# A minibinder for an unannotated Actinomycetota protein

The target, an unannotated protein from Actinomycetota: MDDNGYLAITDRIKDMFIVGGFNAYPAEIENALLTHPSVAQVAVVGQPDDRLGEVGHAFVVLRTEQTVSEQELIEWSRQCMANYKVPRHVTFVDLLPLNASGKVLKYELRARTLG

The starting binder, 89 residues long: SSFIEKFAKYADELFKSPEEFLQGLAEQFQDPEAKRKIKKELKNSKKKELKKILKRFEKLKEKFKKQGVKDFKAIENMIKLLKEEIKKQ

Backbone model:
Amino acid sequence: MDDNGYLAITDRIKDMFIVGGFNAYPAEIENALLTHPSVAQVAVVGQPDDRLGEVGHAFVVLRTEQTVSEQELIEWSRQCMANYKVPRHVTFVDLLPLNASGKVLKYELRARTLG
Amino acid sequence: SSFIEKFAKYADELFKSPEEFLQGLAEQFQDPEAKRKIKKELKNSKKKELKKILKRFEKLKEKFKKQGVKDFKAIENMIKLLKEEIKKQ
């Protein structure tokens, strides 16, 4: 069996979050957000929410000298994905936290949503 | 409360239209991970809770009928699963 296909499924499940019962997959949301002309990099994590269980939180690195507001990016996202997938929070950052292999440390990003 | 109940409870907030909700629900049944989660939740729910959830989906179906929706396959599939689990208990 192709172990690479199994590992990709495992990472998708590990990163998954649940919005009002619906499974949301960060890679799908990230791919959509990357089509925005101002977005250079993005990482999406689930953030606790009292009503929905979790909602999406996008950490966004903008392209050089680009500006976009949180509200503008959220509204743009409504045009290209179902409402439950739309991040409810956006934080603009200079860089995403990476491990030694260059992979985004989503645990650190999730920790930022808690506190 | 059950995440399956939240499907029906928050449908208007989570989706722009009845059609988008029904497409989203259908996608959950086509996603093996989501489908497994739904079946596990139903199996672990008590009969009283399953009947409460069933009523919510039946009300949602009637609401969508009044709004002119023509295709209810996704809701009917959920209702069928709920009724089957209630009957087993």

The site centres on target residues I18 to N23, where two strands meet in a turn at G20 and G21, followed by the aromatic F22. The target's R51, L52, R88 and the stretch from R78 to Y84 form one flank, and R12, I13, M16 and Y25 form the other.

All structures here are predicted, and binding outcomes are inferred from them without any measurement. Each mutant is built on and compared with the baseline, the best design so far.

## The central turn and its surroundings

Y10→A has lower predicted affinity than the baseline. The binder's Y10, in helix 1, rests against target R51 and L52, whereas the alanine mutant cannot be placed with confidence. A methyl group is probably too small to cover that surface, and Y10 stays.

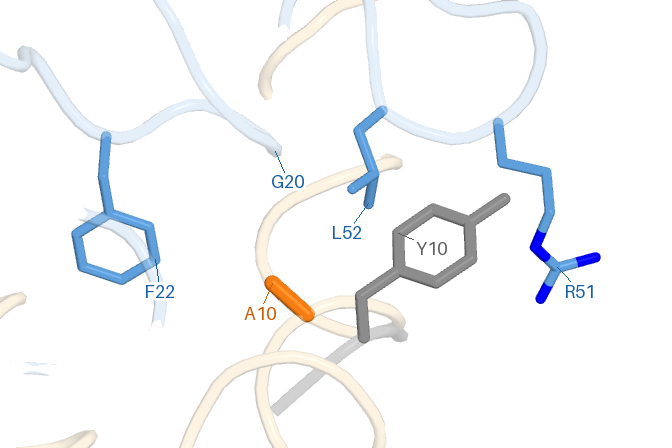
Y10→A near target G20, F22, R51 and L52, with the old side chain gray, the new one orange and target residues blue. Throughout, dashed lines are the polar contacts of just the one model drawn; the text goes by what most predictions agree on, which may be fewer bonds.

As a variant of the baseline, F7→Y is predicted to bind about equally well. Either ring lies against target G21 and F22. Tyrosine adds a hydrogen bond to the G21 backbone, while binder L14 loses contact with target G20. The gain and loss may offset each other, and the replacement is not kept.

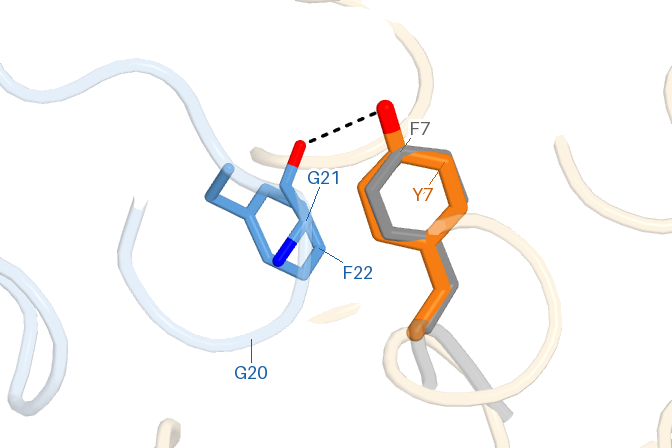
F7→Y beside target G20, G21 and F22.

If the binder undergoes K37→R, the complex is expected to form more readily. In helix 3, lysine only grazes target I18 and N23. Arginine leans on I18 and hydrogen-bonds to N23 and the target's G21 backbone. Its longer reach and several donor groups plausibly suit this spot, although binder F15 loses contact with target A82. R37 joins the baseline.

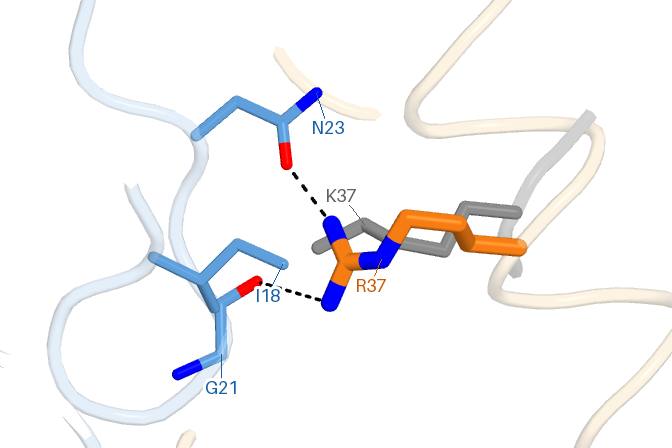
K37→R beside target I18, G21 and N23.

Predicted affinity after F7→M is improved. Methionine keeps the contacts with target G21 and F22, and its backbone now hydrogen-bonds to that of G20. Binder F15 regains target A82, while binder E20 loses a hydrogen bond to the target's N83 backbone. A flexible side chain may let helix 1 settle against the turn better than either ring does. M7 is carried forward.

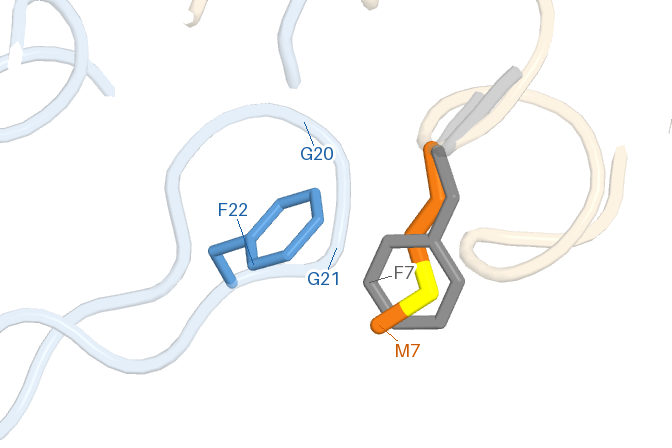
F7→M beside target G20, G21 and F22.

L14→Y + L25→F leaves predicted affinity far below the baseline. Binder L14 nestles among target G20, F22, L52 and Y84, with backbone hydrogen bonds to N83 and Y84. Tyrosine gains a bond to the G20 backbone but loses both interactions with Y84. Binder F25 presses on target F22, which leucine hardly reaches.

Other binder residues lose contacts too: E13 its salt bridge to target R88, F15 its contact with target A82, and K16 its bond to the target's M81 backbone. An oversized residue at position 14 could explain this disturbance, but neither replacement is tested alone. Both are dropped.

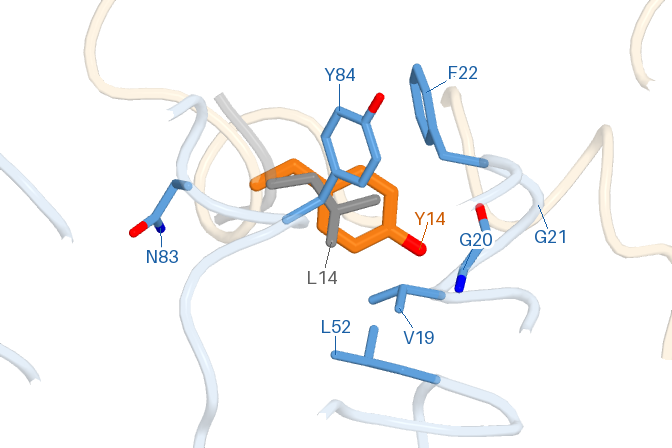
L14→Y among target G20, F22, L52, N83 and Y84.

The F3→Y variant is a stronger predicted binder than the baseline. Phenylalanine contacts target G21, while tyrosine covers I18 as well, and binder K6 gains contact with target L52. No hydrogen bond appears for the hydroxyl, so broader packing is the likelier cause. Y3 is kept.

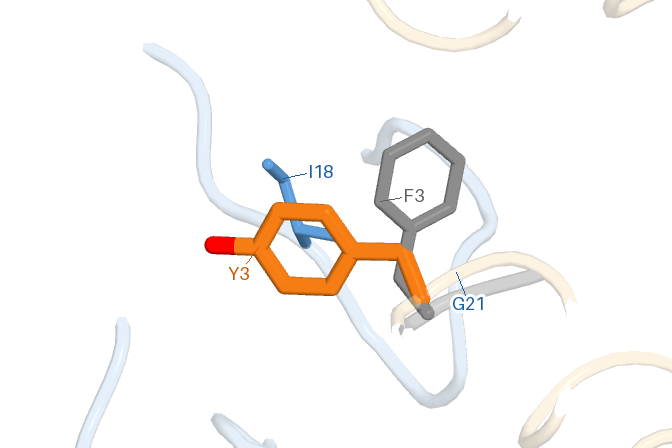
F3→Y beside target I18 and G21.

## The binder's loops and the rim of the site

With K16→H + R37→K, the complex is expected to form about as readily as before. In the binder's loop, histidine preserves lysine's hydrogen bonds to the backbone of target R78 and M81 and its contact with N83, and it adds packing against R78. Binder K37 no longer rests on target I18, and binder K6 loses target L52.

Here, unlike in the starting design, K37 makes both hydrogen bonds to target G21 and N23. Arginine's advantage may therefore depend on context, or H16 may compensate for its loss. The baseline keeps K16 and R37.

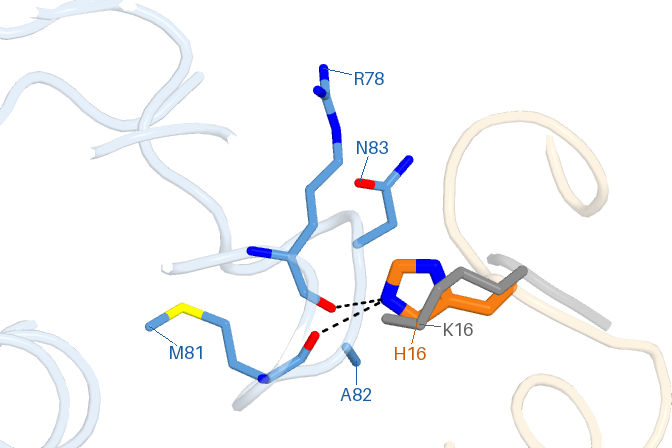
K16→H beside target R78, M81, A82 and N83.

Predicted affinity after K9→E is essentially unchanged. Neither side chain holds a lasting contact with the target, which probably explains why the charge reversal is tolerated. Binder K6 trades its contact with target L52 for a hydrogen bond to the R51 backbone. K9 stays.

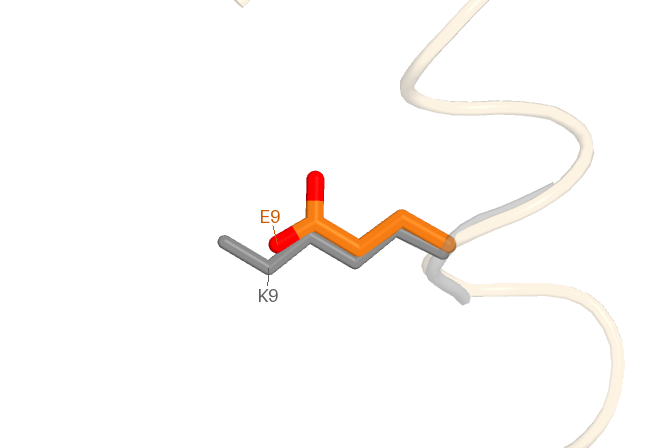
K9→E, with no target residue close enough to draw.

F21→Y + D31→L raises predicted affinity above the baseline. Either ring at binder position 21 lies against target F22. In the loop, leucine keeps aspartate's packing against target Y25 but gives up its hydrogen bond, and binder E33 now bonds to Y25 instead. The target's tyrosine thus has both a nonpolar neighbour and a polar partner. That may help, though neither replacement can be credited separately. Both join the baseline.

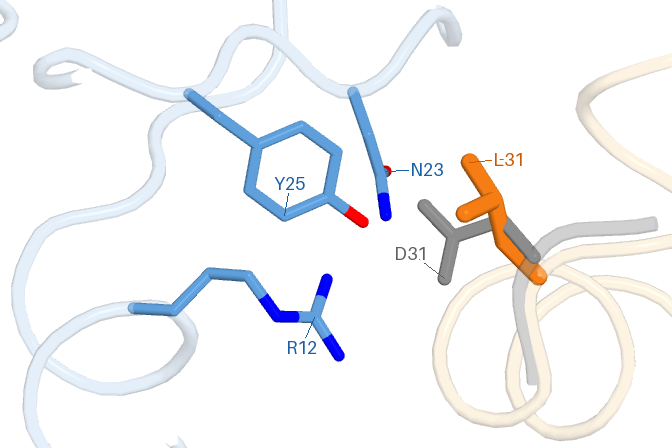
D31→L beside target R12, N23 and Y25.

## Helix 3 and the helices on either side

As a variant of the baseline, E33→M is predicted to be a far weaker binder. Glutamate forms a salt bridge with target R12, hydrogen-bonds to Y25 and lies along I13 and M16. Methionine retains only the I13 contact. Losing the carboxylate's two polar partners likely outweighs a new contact between binder L14 and target V19. E33 stays.

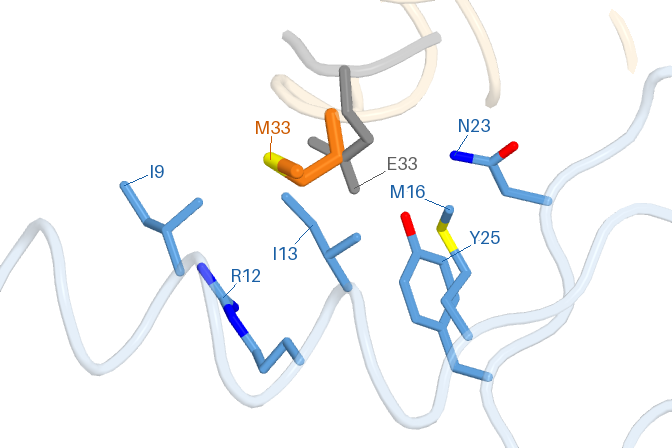
E33→M near target R12, I13, M16 and Y25.

If the binder undergoes R37→E, the complex is expected to form less readily. Arginine's packing against target I18 and its bonds to G21 and N23 give way to glancing contact with M16, I18 and N23. Glutamate is shorter than arginine or lysine and cannot donate a hydrogen bond to a backbone carbonyl, which probably explains the loss. Elsewhere, binder L25 gains target F22 and binder K6 loses target L52. R37 is retained.

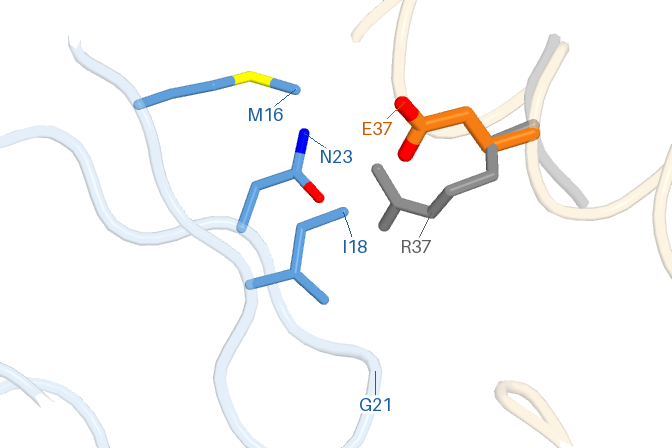
R37→E near target M16, I18, G21 and N23.

Computed affinity after L60→M is about the same. This position lies in binder helix 4, where neither residue engages the target consistently. An exchange of similar hydrophobic side chains there seems to matter little, and L60 stays.

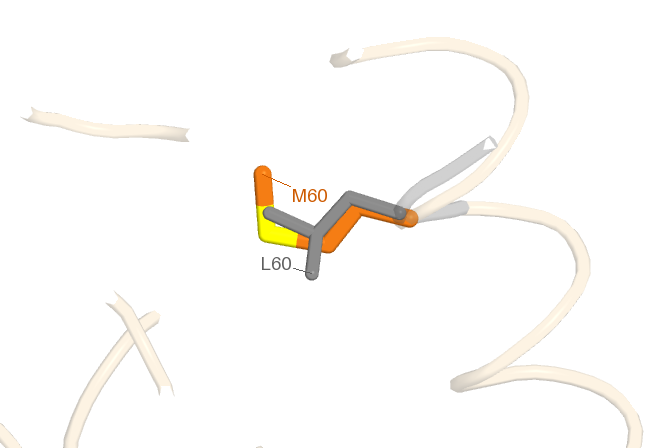
L60→M, with no target residue near enough to show.

Q28→H + E33→M lowers predicted affinity relative to the baseline. Q28, in binder helix 2, rests on target F22 and hydrogen-bonds to the N23 backbone, whereas histidine only brushes G21, F22 and N23. Binder M33 again keeps just target I13.

Binder L14 gains target V19 but loses L52 and its backbone bond to N83. Binder Y3 loses target I18, and binder L25 gains target F22. The decline is smaller than with E33→M alone, which the contacts do not clearly explain, so this mutant does not show that H28 is harmful. Neither replacement is kept.

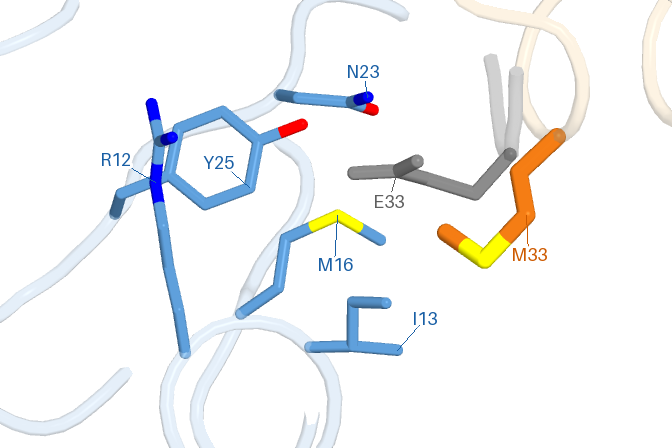
E33→M, from the double mutant, near target R12, I13, M16 and Y25.

The E41→D variant is modelled to bind about as well as the baseline. The replacement shortens a helix 3 side chain while preserving its charge, and neither version has a persistent partner on the target. E41 stays.

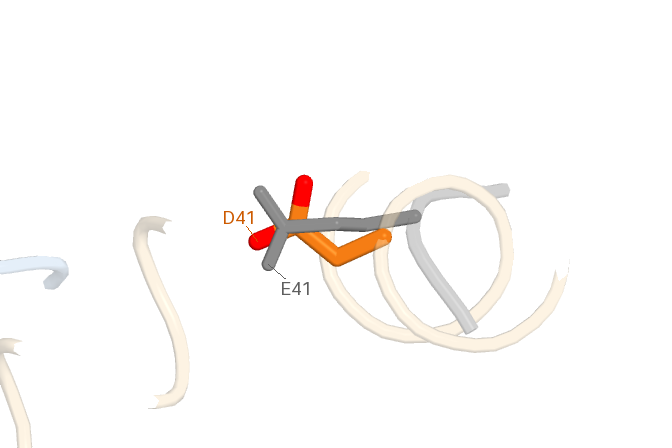
E41→D, with no target residue within drawing range.

With E33→I, the complex is expected to form less readily. Isoleucine merely skims target I13, M16 and N23, and the polar links to R12 and Y25 are gone. Together with the methionine result, this suggests that hydrophobic bulk cannot stand in for the carboxylate. The baseline keeps E33.

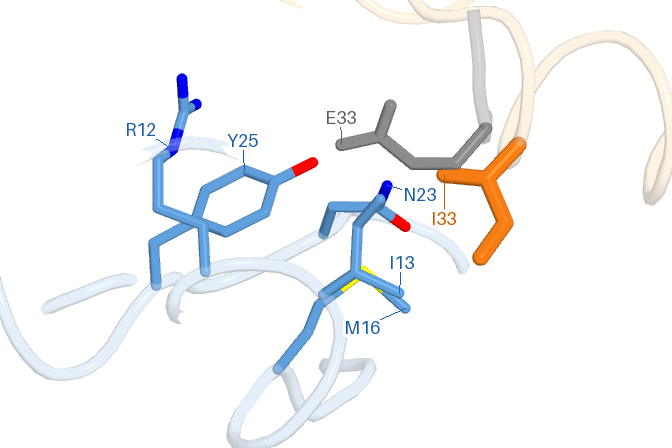
E33→I near target R12, I13, M16, N23 and Y25.

Predicted affinity after A34→I is reduced. Alanine, in binder helix 3, scarcely reaches target N23, while isoleucine sits against it. The added contact does not itself explain the decline. One possibility is that a branched, nonpolar group crowds a polar residue already bonded to binder Q28 and R37. A34 stays.

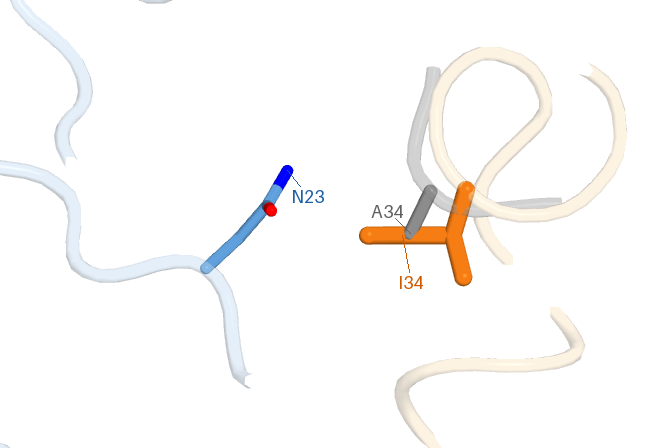
A34→I beside target N23.

## The interface as a whole

The best design of the series carries F3→Y + F7→M + F21→Y + D31→L + K37→R. It is predicted to bind far better than the starting design, and its interface is modelled with confidence.

Its sequence: SSYIEKMAKYADELFKSPEEYLQGLAEQFQLPEAKRRIKKELKNSKKKELKKILKRFEKLKEKFKKQGVKDFKAIENMIKLLKEEIKKQ

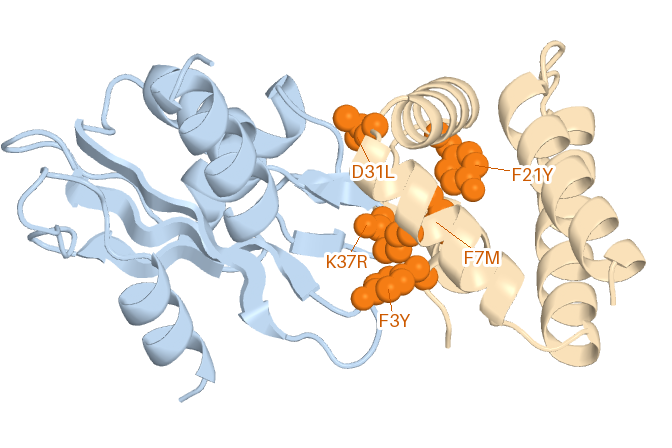
The whole final complex, with the target pale blue, the binder pale orange and side chains that differ from the start as orange spheres.

At the target's central turn, the predictions favor close packing by binder Y3, a flexible M7 and L14, with binder F15, Y21 and Q28 gathered around target F22. On one flank, they favor a large side chain such as binder Y10 against target R51 and L52. There, binder E13 also pairs with target R51 and R88, and binder K16 bonds to the target's backbone.

On the other side, they favor a long hydrogen-bond donor at binder position 37 for target G21 and N23, and glutamate at binder position 33 for target R12 and Y25. Binder L31 sits against that tyrosine, with its benefit seen only alongside Y21.

The replacements tried at binder positions 9, 41 and 60 make little predicted difference. The predictions argue against alanine at 10, nonpolar residues at 33, extra bulk at 34, an acid at 37, and aromatic rings at 14 and 25 together.